Tuning an antibody Fv against a Mesorhizobium DUF982 protein

The target, a DUF982 domain-containing protein from Mesorhizobium: MSEFLPLKVKFADGKSMIVGCLTDVELALEGQWRNPEAHAYREALRLVKAAKNGECRPTVAFAAFVTAAGQQRLLQTTSPSAALGIFDIMAASIKQ

The starting Fv: VH: EVQLQESGAELMKPGASVKISCKATGYTFTDYYMEWIKQRPGHSLEWIGEINPKKGRTYYNEKVKGKVTFTADASSNTAYMQLSSLTSEDSAVYYCARDDGPFGYWGQGTTLTVSS VL: DIELTQSPATLSVTPGDSVSLSCRASQSVQELLHWYQQKSHESPRLLIKYADMLESGIPSRFSGSGSGTDFTLSINSVETEDFGVYFCQQSNELPKTFGGGTKLDIK

Folding the sequences together gives this model.
Amino acid sequence: MSEFLPLKVKFADGKSMIVGCLTDVELALEGQWRNPEAHAYREALRLVKAAKNGECRPTVAFAAFVTAAGQQRLLQTTSPSAALGIFDIMAASIKQ
Amino acid sequence: EVQLQESGAELMKPGASVKISCKATGYTFTDYYMEWIKQRPGHSLEWIGEINPKKGRTYYNEKVKGKVTFTADASSNTAYMQLSSLTSEDSAVYYCARDDGPFGYWGQGTTLTVSS
Amino acid sequence: DIELTQSPATLSVTPGDSVSLSCRASQSVQELLHWYQQKSHESPRLLIKYADMLESGIPSRFSGSGSGTDFTLSINSVETEDFGVYFCQQSNELPKTFGGGTKLDIK
């Protein structure tokens, strides 16, 4: 199991969670999304299942999730992941 | 096993309309979007769009807006694509395919010939 | 729209050769790139999904690699049944788009 740079996600119903592992991605995809028919959301669902079955890398599923959440404006301004300082997750996903 | 069976070849005159069908078997029809793809002779594949067969919602490639209408009939497990105001540019093979992310399963193709 | 450019347009080889086909995207498609084979008068057949995942039932001589904008389909020891046209396709965003194809011919 790989660890990701933690992200705070706020759903359409106001609930929130921290997403830092593949299990968190799976739980977050079950939250209240603004448009569950959006293309990027459907791809994230497929890729999480593929990653759980060992059929793609977990980072691929995480990238698809970040894309979907970003498109629906569910990503909040995060505090840095002070707890871990995880190098394998800092490379790509938060340069904006 | 998953199968997509398209309707037979069509020979049409310019200005007419045609409706191509795609009957799905071997899976739950309403669980997957149905995709439509066009291939003109000597050209690559062109994505036309997709339909959610559960809710009837559609997305069309802007290049075919106003030309194409998708429908789906859950009681017969059949998706339809209607092409209107046919021209010679519409002569092509038309595929239906199931959305597995990629196009995992394809119909056999329906050849449409529009001749004056 | 994301443009996919395939090269070469045609590749002539002898059975037993190993080959690589290129697909380049005009902007990143992450790993949401898929490869298909189409033989004359047939529907396309999915070979590789999500850049490097071999589809069930596809011979292991096929493999895919790449991410972002540059992708490669590799065929290790081409067999006579492998001749045909190969397409890449992205599903990262709508509209979904295909490359122009690479024709694999017998030399």

The site is mostly helical. The antibody's heavy chain (HC) meets a charged patch of target E37, R42 and R46, while its light chain (LC) covers a mixed surface including target H39, E43, L47, V60 and T67. Antibody residues carry an HC or LC label, and numbering is sequential along each chain. All structures and effects here come from a structure prediction model, so real binding may differ.

1. What does LC M53->H/L94->S do? LC M53 in CDR-L2 rests against target E55 and C56, and LC L94 in CDR-L3 against target H39. Prediction: The pair is expected to reduce affinity sharply, so the starting Fv remains the current lead. No reliable binding pose emerges. Replacing two hydrophobic contacts with more polar side chains may cost too much packing.

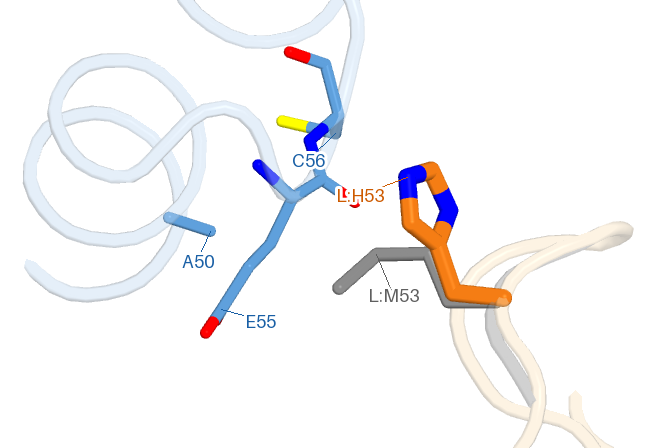
LC M53->H, overlaid on the earlier pose near target A50, E55 and C56, with the old side chain gray, the new one orange and target residues blue. Here and below, any dashes link polar atoms that lie close in one sampled model; the discussion ignores those that don't recur across predictions.

2. How about HC Y59->G/LC N92->Y? HC Y59 in CDR-H2 has no consistent target contact, and LC N92 in CDR-L3 only grazes target H39. Prediction: Enhanced affinity is expected, and this becomes the current lead. LC Y92 lies against target T67, LC S91 gains a hydrogen bond to target E43, and HC D99 no longer sits close to that like charge. HC G59 makes no steady contact, so the new ring is the likelier contributor, though neither mutation is tested alone.

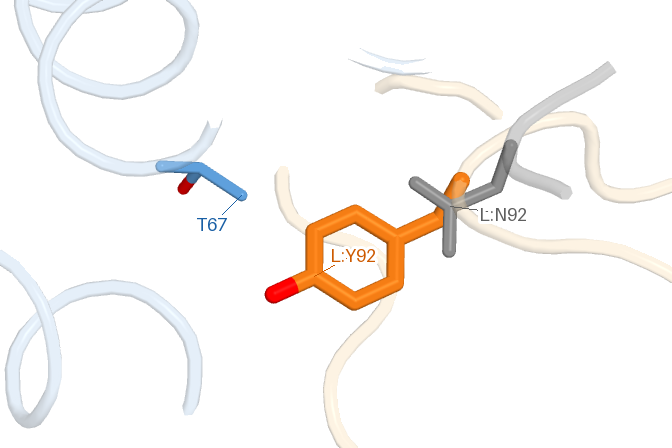
LC N92->Y beside target T67.

3. What follows from LC Q30->Y/S91->T? LC Q30 in CDR-L1 touches target A63 and hydrogen-bonds to T67. LC S91 hydrogen-bonds to target E43 and has a backbone bond with H39. Prediction: This design is expected to reduce affinity greatly. The backbone bond survives, but the E43 bond goes, LC Y30 merely brushes T67, and HC D99 is again near E43. Lost hydrogen bonds and renewed repulsion are plausible causes.

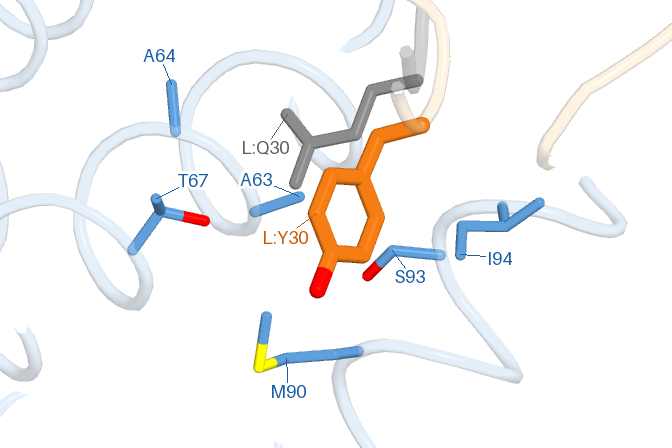
LC Q30->Y near target A63, A64 and T67.

4. Where does HC Y33->V/LC E93->R take the design? HC Y33 in CDR-H1 hydrogen-bonds to target E37 and leans on R42, while LC E93 in CDR-L3 skims target H39. Prediction: A large reduction in affinity is expected, and the Fv cannot be placed with confidence. Valine probably cannot span E37 and R42 as the ring does, and the charge reversal may add to the cost.

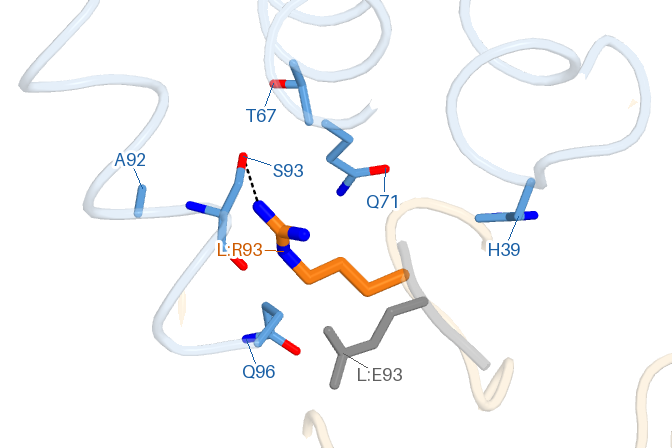
LC E93->R near target H39, T67 and Q71.

5. What happens with HC D99->E/LC E55->Q? HC D99 in CDR-H3 forms salt bridges with target R42 and R46, while LC E55 in CDR-L2 has no steady partner on the target. Prediction: The mutations are expected to enhance affinity, and both join the current lead. HC E99 keeps both bridges and also packs against R46, and LC Y50 gains packing with target E43. Glutamate's extra carbon may reach the arginines more comfortably, though removing the LC charge could also matter.

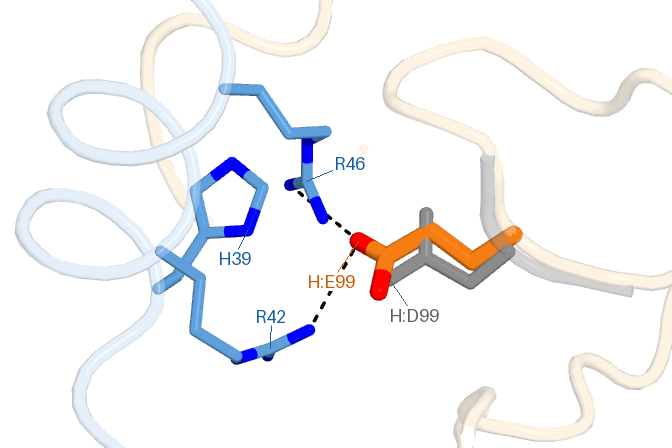
HC D99->E with target H39, R42 and R46.

6. How does LC Q30->Y/L94->I fare? LC Q30 contacts target A63 and T67, and LC L94 sits against target H39. Prediction: Affinity is expected to be much reduced, with no dependable pose. Both designs containing LC Y30 fare badly, hinting that a bulky ring is a poor substitute for glutamine's flexible amide, but each carries a second mutation.

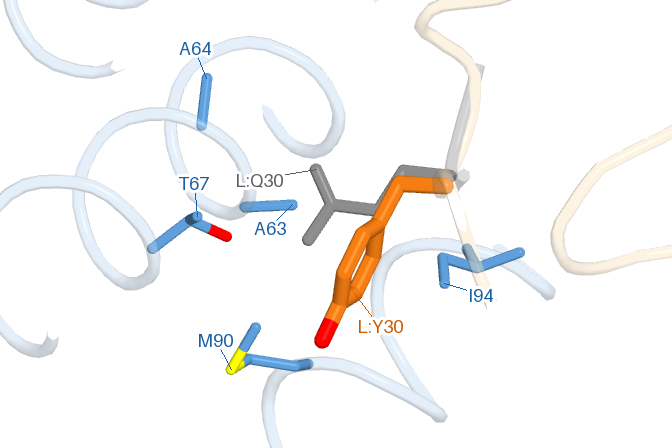
LC Q30->Y among target A63, T67, M90 and I94.

7. What comes of HC Y33->R/LC Y50->E? HC Y33 spans target E37 and R42. LC Y50 in CDR-L2 lies against target E43 and L47, hydrogen-bonding to the former. Prediction: This pair is expected to reduce affinity steeply. The pose is uncertain, but the current lead's geometry suggests repulsion, with arginine landing near R42 and glutamate near E43. Two aromatic surfaces also disappear.

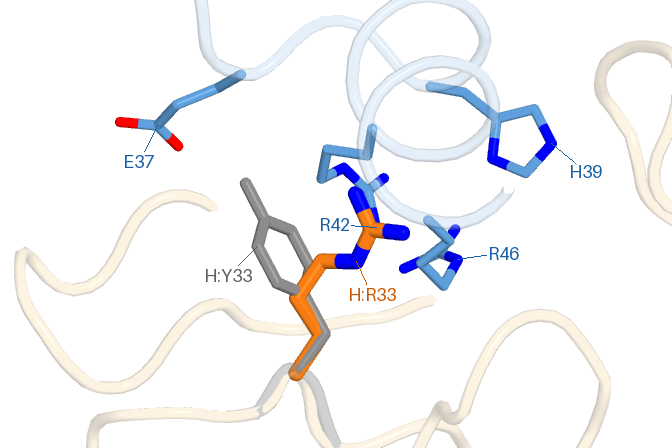
HC Y33->R, overlaid on the earlier pose near target E37, H39, R42 and R46.

8. What about LC Q30->E/Y92->L? Both original residues contact target T67, and LC Q30 also touches target A63. Prediction: Strongly reduced affinity is expected, and no convincing complex forms. Trading an amide for a charge and a ring for a smaller side chain may loosen both holds on T67 at once.

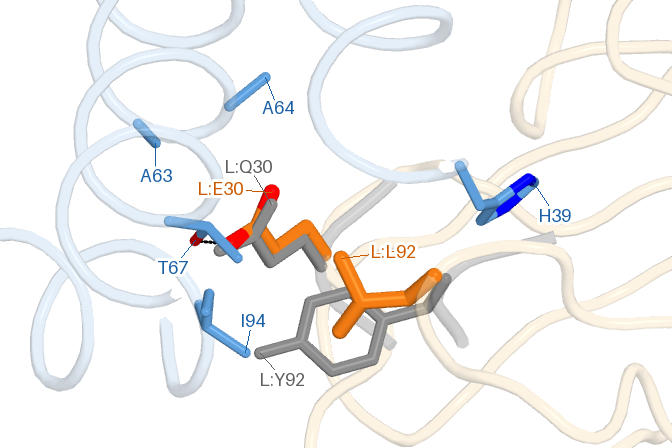
LC Q30->E/Y92->L near target H39, A63 and T67.

9. What is the effect of HC Y33->W/R57->T? HC Y33 hydrogen-bonds to target E37 and touches R42, while HC R57 in CDR-H2 lies against E37 in a salt bridge. Prediction: This design is expected to enhance affinity and takes over as the current lead. HC W33 covers both E37 and R42, HC T57 touches and hydrogen-bonds to E37, and LC Y50 gains a hydrogen bond to target R46. The broader ring and new bonds may outweigh the losses, which include the E37 salt bridges from HC R57 and HC K55, and HC E99's packing against R46.

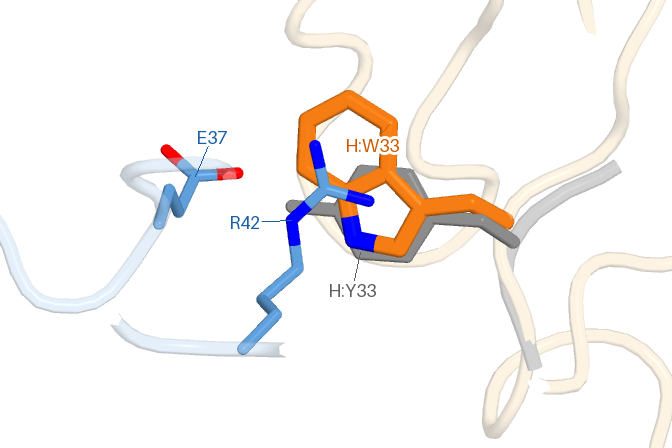
HC Y33->W with target E37 and R42.

10. How does the interface respond to HC E50->T/T57->Y? In CDR-H2, HC E50 forms a salt bridge with target R42, and HC T57 hydrogen-bonds to target E37. Prediction: The expected result is a severe reduction in affinity, without a trustworthy pose. Neutral threonine cannot replace the salt bridge, and tyrosine may fit poorly beside E37. Either could be responsible.

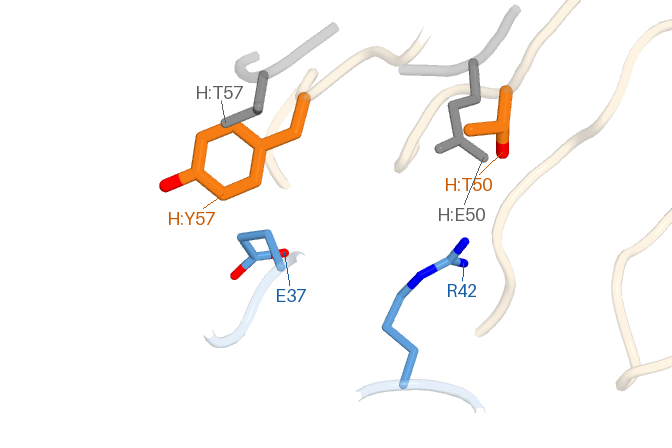
HC E50->T/T57->Y beside target E37 and R42.

11. What does HC W33->F/D100->S change? HC W33 covers target E37 and R42, and HC D100 in CDR-H3 only just reaches target R46. Prediction: It is expected to reduce affinity. HC F33 keeps both partners and HC S100 still grazes R46. HC K55 regains its bridge to E37, but HC T57 loses its packing there. A smaller ring may fill the space less well, or the lost negative charge near R46 may matter.

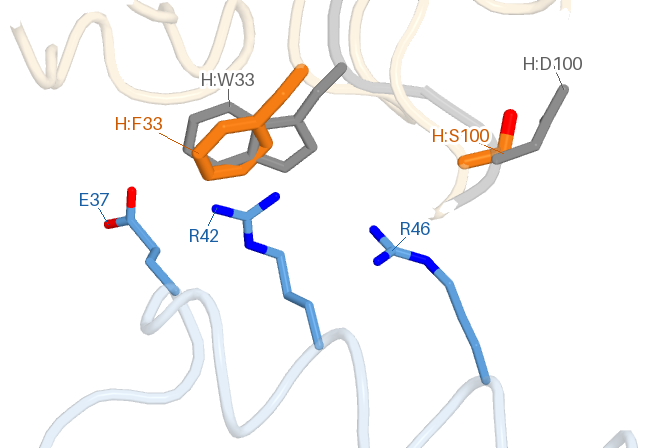
HC W33->F/D100->S with target E37, R42 and R46.

12. And HC T57->V/LC L94->M? HC T57 touches and hydrogen-bonds to target E37, while LC L94 rests on target H39. Prediction: Reduced affinity is expected. LC M94 still meets H39, but HC V57 loses steady contact, and LC K96 comes near the like charge of target R42. Since valine resembles threonine in shape, the missing hydroxyl is a reasonable suspect, even with HC K55 bridging to E37 again.

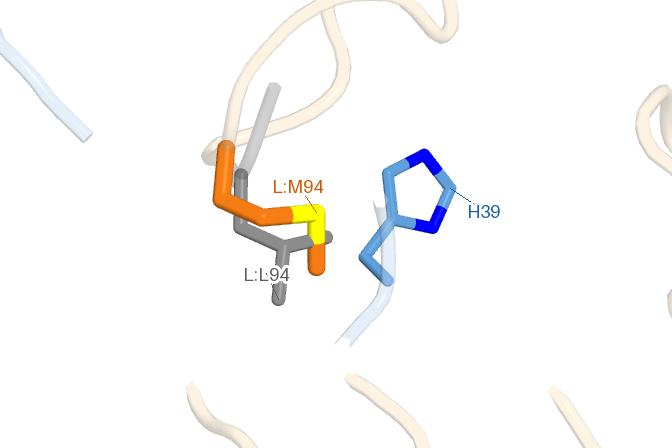
LC L94->M beside target H39.

13. What results from HC D100->Q/LC Q27->L? Both positions are peripheral, with HC D100 brushing target R46 and LC Q27 in CDR-L1 brushing target I94. Prediction: Together they are expected to reduce affinity. HC Q100 still skims R46, LC L27 has no steady contact, and LC Y50 loses its bond to R46. As in design 11, an acid near that arginine is removed, though such faint direct contacts explain little.

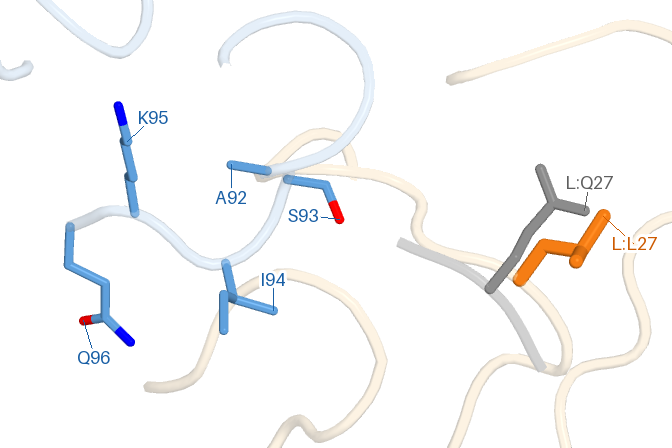
LC Q27->L near target S93, I94 and K95.

14. How does LC S91->K/Y92->M compare? LC S91 bonds with target H39 and E43, and LC Y92 leans on target T67. Prediction: Expected affinity is reduced by a wide margin, and the pose is unresolved. Lysine might seem to suit E43, but it may be too long for serine's niche, while methionine gives up the flat ring against T67.

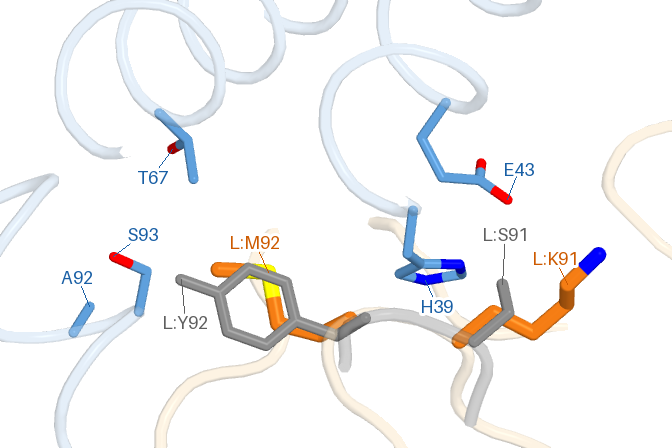
LC S91->K/Y92->M with target H39, E43 and T67.

15. What does LC E31->V/E93->H bring? LC E31 in CDR-L1 sits against target V60, and LC E93 lightly touches target H39. Prediction: The pair is expected to reduce affinity heavily. LC V31 retains V60, LC H93 grazes target S93, and LC Y92 gains a hydrogen bond to target T67. However, LC Q30 and LC L32 lose their packing against target A63 and L47, respectively. CDR-L1 may sit less snugly, although the contacts do not fully explain so large a drop.

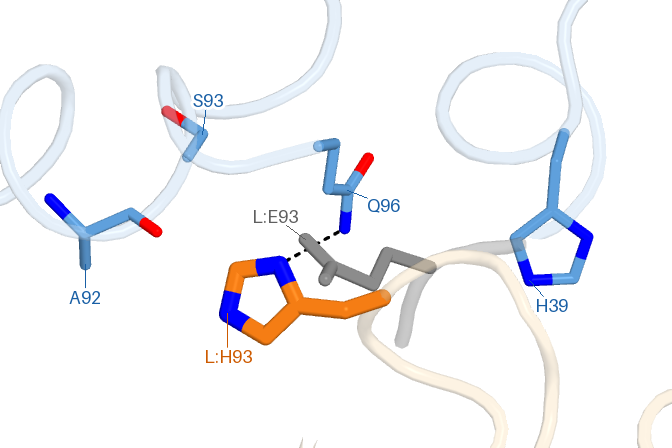
LC E93->H near target H39, A92, S93 and Q96.

The best overall is design 9, which carries HC Y33->W/R57->T/Y59->G/D99->E and LC E55->Q/N92->Y. It has a confidently modelled interface and is expected to enhance affinity greatly over the start.

Its sequence: VH: EVQLQESGAELMKPGASVKISCKATGYTFTDYWMEWIKQRPGHSLEWIGEINPKKGTTGYNEKVKGKVTFTADASSNTAYMQLSSLTSEDSAVYYCAREDGPFGYWGQGTTLTVSS VL: DIELTQSPATLSVTPGDSVSLSCRASQSVQELLHWYQQKSHESPRLLIKYADMLQSGIPSRFSGSGSGTDFTLSINSVETEDFGVYFCQQSYELPKTFGGGTKLDIK

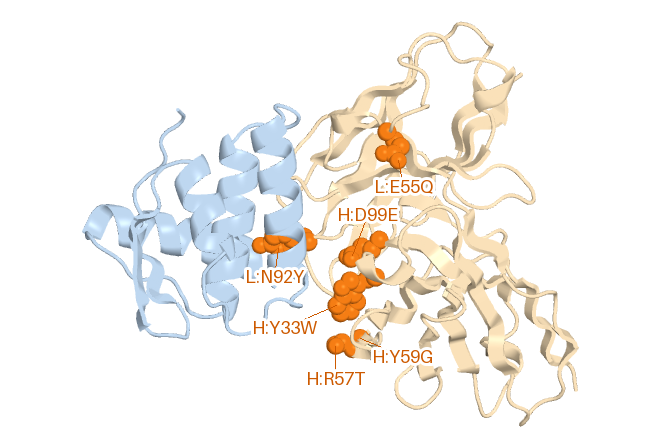
The whole final complex, with the target pale blue, the binder pale orange and side chains that differ from the start as orange spheres.

What does this target want from a binder? Because mutations come in pairs, preferences at single positions are inferences. At the charged patch, the predictions favor acids facing the arginines: HC E50 for target R42, and HC E99 for both R42 and R46. They also favor a broad aromatic, HC W33, across target E37 and R42, with the small polar HC N52 and HC T57 hydrogen-bonding to E37.

On the other half of the site, they favor LC Y50 against target E43, R46 and L47, and a compact LC S91 by target H39 and E43. Target T67 is served by the amide of LC Q30 and the ring of LC Y92. Hydrophobic LC L32, M53 and L94 supply further packing, and LC E31 covers target V60. The predictions argue against shrinking or charging the contact aromatics, adding bulk at LC 30 or 91, dropping the hydrogen bond at HC 57, and removing acids near the target's arginines.